# Designing a minibinder for an AbiEii/AbiGii family nucleotidyl transferase

The target is an AbiEii/AbiGii toxin family nucleotidyl transferase from Acidimicrobiia, possibly one domain of it.

Target sequence: MTADGSDGFDPDLILAVLDAHGVEYLLVGGIAARAYGAQRRTADVDCVPNTTIENLERVSAALRDLKARLRVGGMTDEEARQLPVQLNAATLAAFGSSTWMTDAGPLDLLVELRDRAGGRHTYNDLVGRAVRYEVGDLTVVLASLDDIIASKEFAGREKDRDGLPELMQLQQRLHDDGSP

Starting binder: NDFKEKYRKLMGELEKYADEDEEKAFELFPKIYYLLNESIEEYGDEEAKKQLFKFVKILAKLNARKRKEKEQ

The predicted pose of the binder on its target:
């Protein structure tokens, strides 16, 4: 899977639309890992938004601009487009964590990350450790690499385990350089 | 299977509470959504797809009622 827009996945566009609406969120998952220097490719944008109603209204406006459809594994894009999902703050709050297909590719909204012991960390719990980073013309806020690694260690899925060695190498490099 | 029984039971409760007890209806949403997604993803459950449409319509009805209450 590539990150360019020629195959329908345009993570830079997704981030630009979120920024244009003033969405408060932390970038997590594979795109955040790539910002830290990971080479492993990824097929979606994962974020942890602030779940205040005001911010969920901003998220919903961004989703409307991206023409988001609720993504359910086992459903085609055509089936998902038939769902009468209203993109508003109340809907997002009711779903909790949710996955979306957009015209720029997949976007996942996560209400929390888990730490190694299974503790739950929301936007407010994570943001104090977050790192500002420049992605093109945008400034994005990344969950700390430590928090991303802990989340993958908790999940324990094969894909999470496969990606951990690279992330741990990056973590060691950042700690040696004094980066957060 | 167990997922079908679970989400059907929860959908029945959601329908009951949607007009009478918004707090209880709200507590059910993530649970139902999770079960429907899992049943569809894991088993290709066509009945769960029908229930997902029903779930989304109930949510839309609740949102419309909230808008009317704010306008008063």
């Amino acid at each position: 899977m590539t990150a360019d827009g020629s195959d329908g996945f345009d993570p830079d566009l997704i981030l630009a639309v979120l920024d244009a609406h003033g969405v408060e969120y932390l970038l997590v998952g594979g795109i955040a890992a790539r910002a830290y220097g990971a080479q492993r490719r990824t097929a979606d944008v994962d974020c942890v938004p602030n779940t205040t109603i005001e911010n969920l209204e901003r998220v919903s406006a961004a989703l409307r601009d991206l023409k988001a459809r609720l993504r359910v594994g086992g459903m085609t894009d055509e089936e998902a487009r038939q769902l009468p999902v209203q993109l508003n703050a109340a809907t997002l709050a009711a779903f909790g964590s949710s996955t979306w297909m957009t015209d720029a590719g997949p976007l996942d909204l996560l209400v929390e990350l888990r730490d190694r012991a299974g503790g739950r960390h929301t936007y407010n719990d994570l943001v104090g450790r977050a790192v500002r980073y420049e992605v093109g013309d945008l400034t994005v806020v990344l969950a700390s690499l430590d928090d991303i690694i802990a989340s993958k260690e908790f999940a324990g899925r094969e894909k999470d385990r496969d990606g951990l060695p690279e992330l741990m190498q990056l973590q060691q490099r950042l700690h040696d350089d004094g980066s957060p | 299977n167990d997922f079908k029984e679970k989400y059907r039971k929860l959908m029945g409760e959601l329908e009951k509470y949607a007009d009478e007890d918004e707090e209880k209806a709200f507590e059910l949403f993530p649970k139902i959504y999770y079960l429907l997604n899992e049943s569809i993803e894991e088993y290709g459950d066509e009945e769960a797809k029908k229930q997902l449409f029903k779930f989304v319509k109930i949510l839309a009805k609740l949102n419309a009622r909230k808008r009317k209450e704010k306008e008063q």

Nothing here is measured: all structures and effects on binding are a model's predictions.

## Candidate 1

Q: What does I40Y do in the binder's second helix?

A: Affinity is expected to stay about the same, so the starting design remains the baseline. Ile40 packs against the target's loop at Val72 and Gly74, while the larger tyrosine lies against Gly73 and Gly74. The pose shifts, and gains and losses elsewhere may cancel.

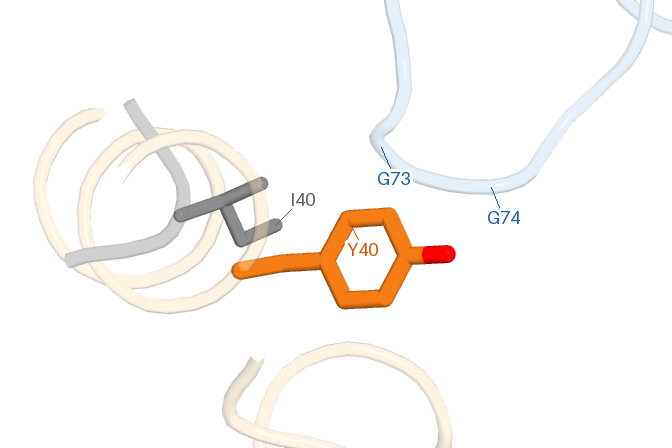
I40Y beside target Gly73 and Gly74, with the old binder laid onto the new pose (old side chain gray, new orange, target blue). In every panel, a dashed line is a polar contact in that particular model; the text follows the consensus of the predictions, so the two can differ.

## Candidate 2

Q: How does the neighboring charge reversal, E41K, fare?

A: It is expected to enhance affinity greatly and becomes the baseline. Both residues rest against target Gly73 and hydrogen-bond to it backbone to backbone. The contacts don't explain the gain, and some elsewhere even disappear.

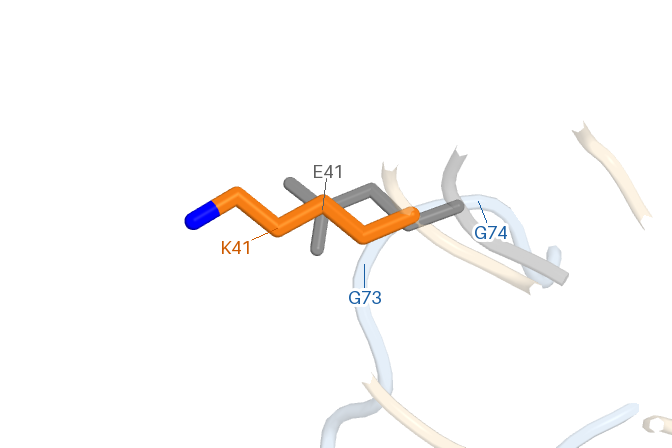
E41K with target Gly73 and Gly74.

## Candidate 3

Q: What follows from N37H, a turn earlier in that helix?

A: Little change in affinity is expected, and the baseline stands. Asn37 only grazes target Val72 and Gly73. The histidine ring packs against Val72, but binder Leu52 loses its contact there, possibly an even trade.

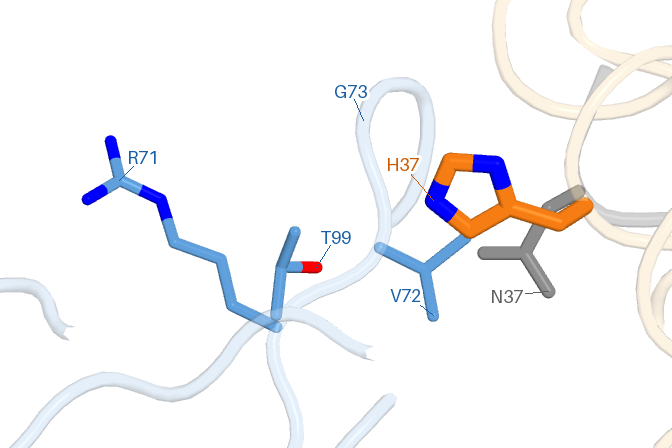
N37H among target Arg71, Val72, Gly73 and Thr99.

## Candidate 4

Q: What happens with Y33V/F53W, in the second and third helices?

A: The pair is expected to reduce affinity sharply and is dropped. In the baseline, Tyr33 meets target Phe95 and Ser98, and Phe53 meets target Leu83 and Pro84. The candidate has no reliable placement. Valine may be too short or tryptophan too bulky, but their effects cannot be separated.

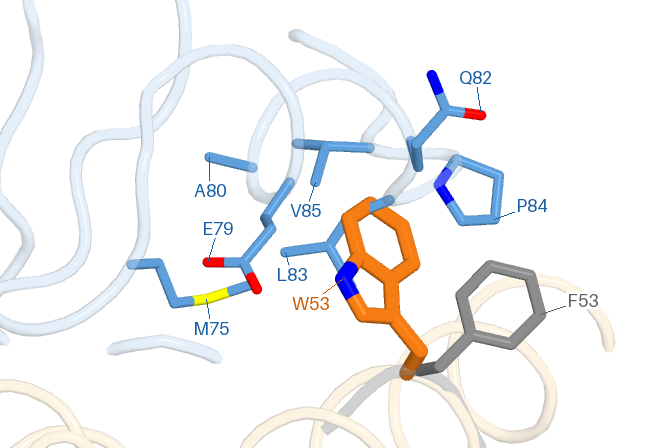
F53W laid onto the earlier design's pose, near target Met75, Gln82, Leu83 and Pro84.

## Candidate 5

Q: How does I40M compare with the baseline?

A: A large reduction in affinity is expected, so isoleucine stays. Ile40 now spans target Val72, Gly74 and Met75, whereas flexible methionine keeps only Val72. New hydrogen bonds to the loop elsewhere don't compensate. Covering Gly74 may matter, since the tolerated tyrosine also does so.

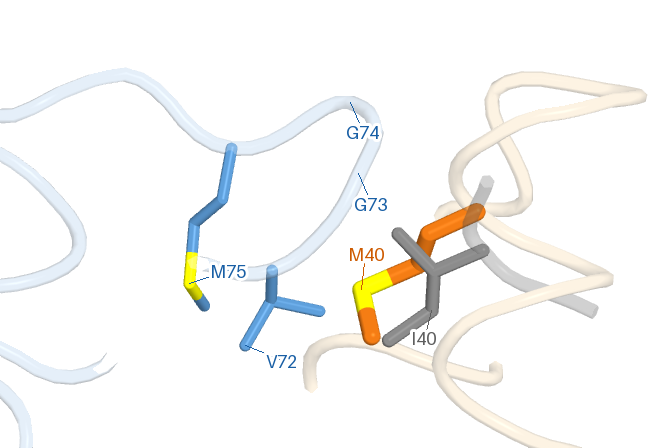
I40M beside target Val72, Gly73, Gly74 and Met75.

## Candidate 6

Q: What is the effect of F29D, in the second helix?

A: This edit is expected to reduce affinity greatly and is discarded. Phe29 rests on Ala94 in a target helix, and with aspartate the binder finds no dependable pose. A charged carboxylate is probably a poor partner for alanine's methyl group.

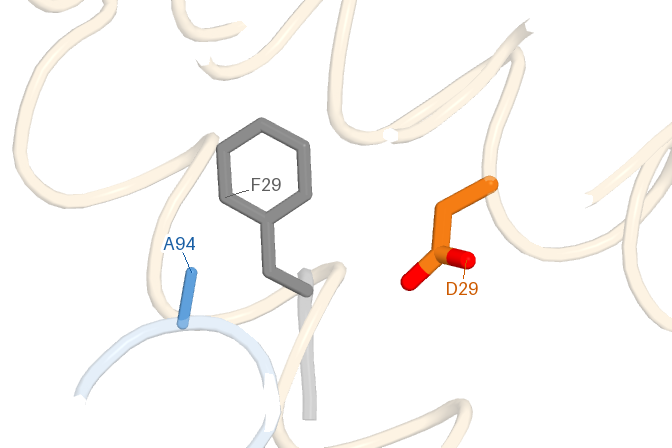
F29D laid onto the earlier design's pose, beside target Ala94.

## Candidate 7

Q: What does A60N do in the third helix?

A: It is expected to enhance affinity and joins the baseline. Ala60 hardly reaches target Gln86. Asparagine packs against it and hydrogen-bonds to the backbone of target Pro84. The gain plausibly comes from the amide satisfying an exposed backbone carbonyl in this loop.

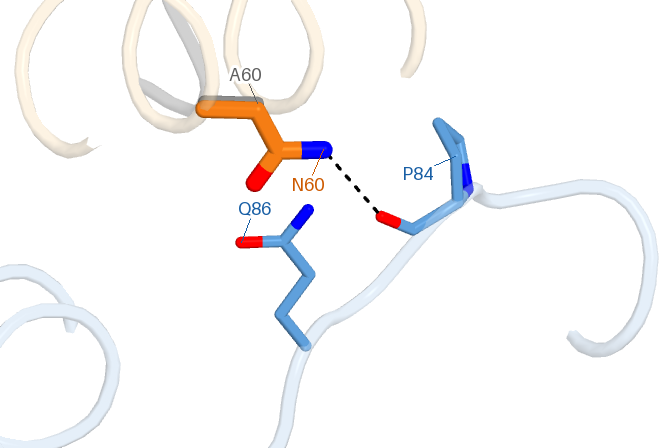
A60N with target Pro84 and Gln86.

## Candidate 8

Q: How does the double edit F29L/N63M fare?

A: Expected affinity is essentially unchanged, and neither edit is kept. Leu29 preserves phenylalanine's contact with target Ala94, consistent with a need for nonpolar character there. Asn63 only brushes target Asn88, Ala90 and Thr91, while methionine packs against Gln86 and Ala90. The edits could be individually neutral or offset each other.

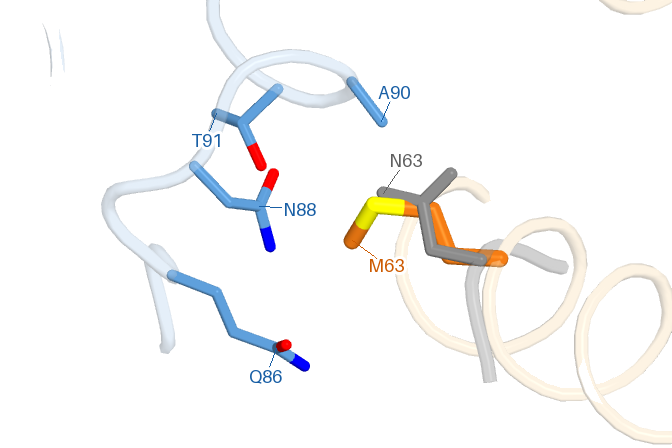
N63M among target Gln86, Asn88, Ala90 and Thr91.

## Candidate 9

Q: What comes of N60M?

A: The edit is expected to reduce affinity steeply, so Asn60 remains. Methionine's side chain cannot donate asparagine's hydrogen bond to target Pro84, and the pose becomes uncertain. Alanine also lacks that bond yet keeps a pose, so methionine's length may be an added problem.

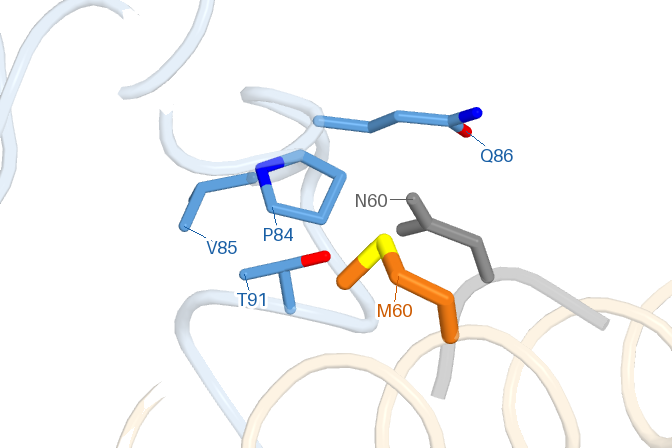
N60M near target Pro84, Val85, Gln86 and Thr91.

## Candidate 10

Q: What does K57V change in the third helix?

A: Much weaker affinity is expected, and the baseline holds. Lys57 packs against target Pro84, which the shorter valine scarcely reaches. Binder Lys41 also loses its backbone hydrogen bond to target Gly73. Lost reach and valine's lower helix propensity may both contribute.

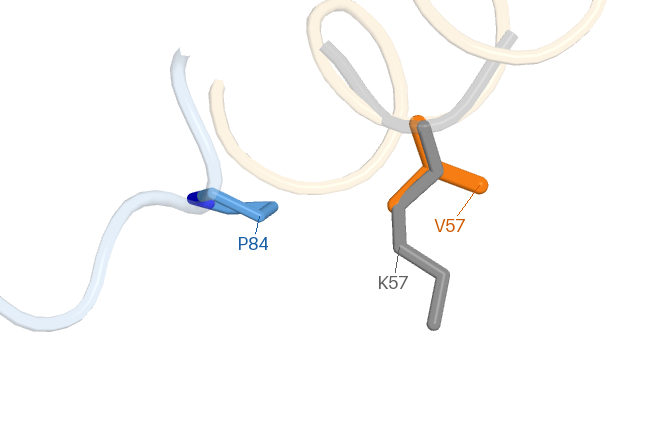
K57V beside target Pro84.

## Candidate 11

Q: How does F53M, in the same helix, affect binding?

A: No appreciable change in affinity is expected, and Phe53 stays. Methionine retains the packing against target Leu83 and Pro84 and also touches Gln82. This patch seems to need hydrophobic coverage without requiring a ring.

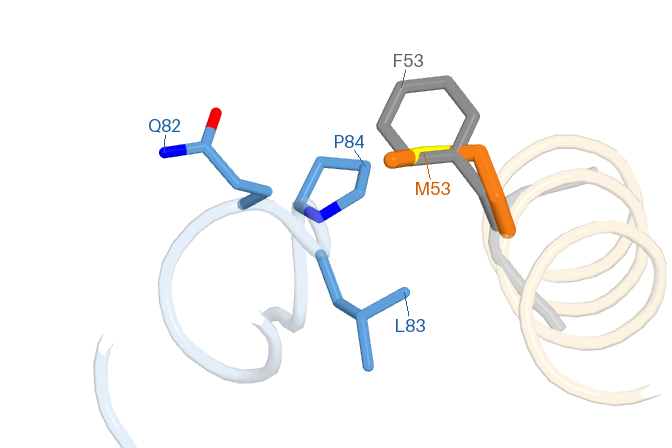
F53M with target Gln82, Leu83 and Pro84.

## Candidate 12

Q: What happens a turn further along, with V56L?

A: Affinity is expected to hold steady, leaving the baseline as it is. Val56 touches target Pro84 and Val85. Leucine keeps Pro84 but exchanges Val85 for Leu83 and Phe95, apparently an equivalent hydrophobic fit.

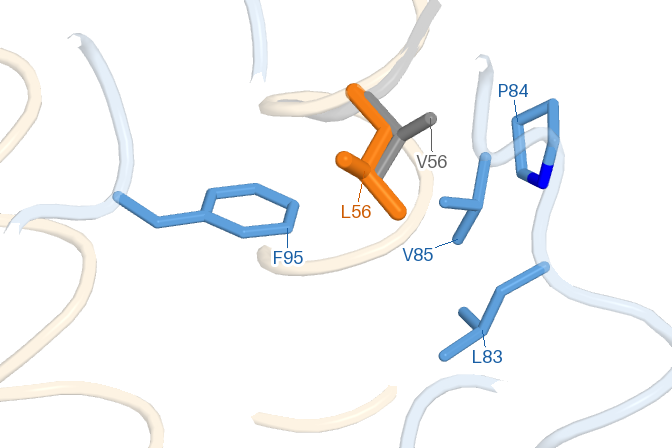
V56L among target Leu83, Pro84, Val85 and Phe95.

## Candidate 13

Q: What is the result of P30G/L59N?

A: Together they are expected to reduce affinity markedly, and both are dropped. Binder Pro30 and Leu59 converge on target Ala94, with Leu59 also touching Thr91. The candidate cannot be placed with confidence. Glycine removes a side chain and asparagine makes a nonpolar contact polar, so either could be responsible.

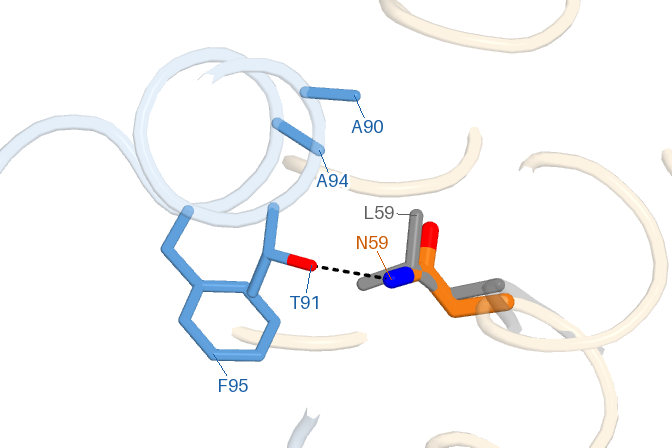
L59N near target Ala90, Thr91, Ala94 and Phe95.

## Candidate 14

Q: How does Y33F/N63I compare with the baseline?

A: The pair is expected to enhance affinity and is carried forward. Without tyrosine's hydroxyl, Phe33 keeps target Phe95 and Ser98 and adds Leu70. Ile63 packs against target Ala90 and Thr91, which asparagine only skims. Better nonpolar packing is a likely reason, though neither edit can be credited alone.

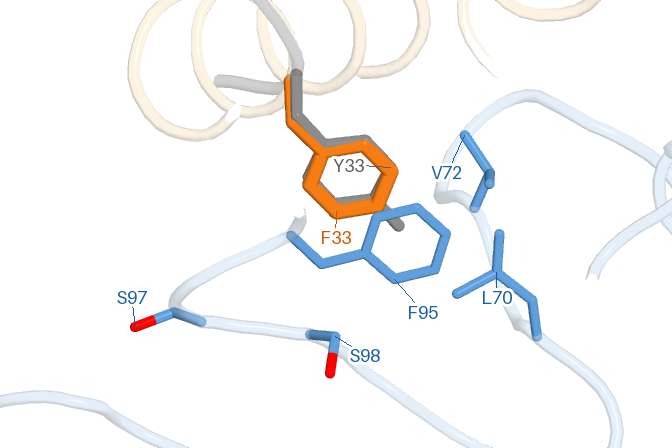
Y33F among target Leu70, Val72, Phe95, Ser97 and Ser98.

## Candidate 15

Q: What does K70E/E71A do at the binder's C-terminal end?

A: Expected affinity stays level, and the baseline is retained. Neither position makes lasting contact with the target before or after, which probably explains why their charges matter little.

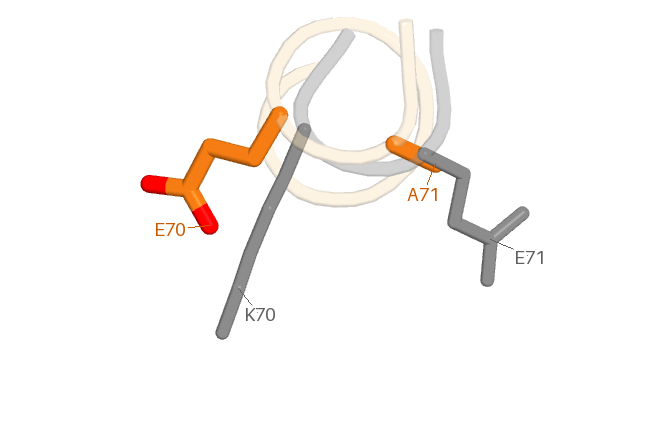
K70E/E71A, with no target residue close enough to be drawn.

## What this target wants from a binder

The best design is candidate 14, carrying Y33F/E41K/A60N/N63I. Its interface is confidently modelled, and its predicted affinity is far above the starting design's.

Final sequence: NDFKEKYRKLMGELEKYADEDEEKAFELFPKIFYLLNESIKEYGDEEAKKQLFKFVKILNKLIARKRKEKEQ

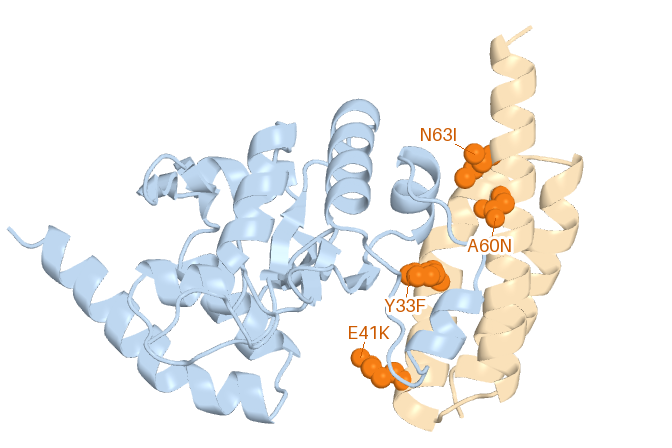
The final complex, with the target pale blue, the binder pale orange and side chains that differ from the start as orange spheres.

The predictions favor nonpolar side chains around the target's Ala90, Thr91, Ala94 and Phe95, supplied by binder Phe29, Pro30, Phe33, Phe55, Leu59 and Ile63. The target loop from Leu83 to Val85 takes hydrophobic residues at binder positions 52, 53 and 56, with methionine tolerated at 53 and leucine at 56. Beside them, Lys57 offers useful reach and Asn60 a hydrogen bond to target Pro84.

Along the target loop from Val72 to Met75, the predictions favor binder Ile40 for packing and lysine over glutamate at 41, while binder Lys49 forms a salt bridge with target Glu79.

They disfavor aspartate at binder position 29, methionine at 40 or 60, valine at 57, and the pairs Y33V/F53W and P30G/L59N.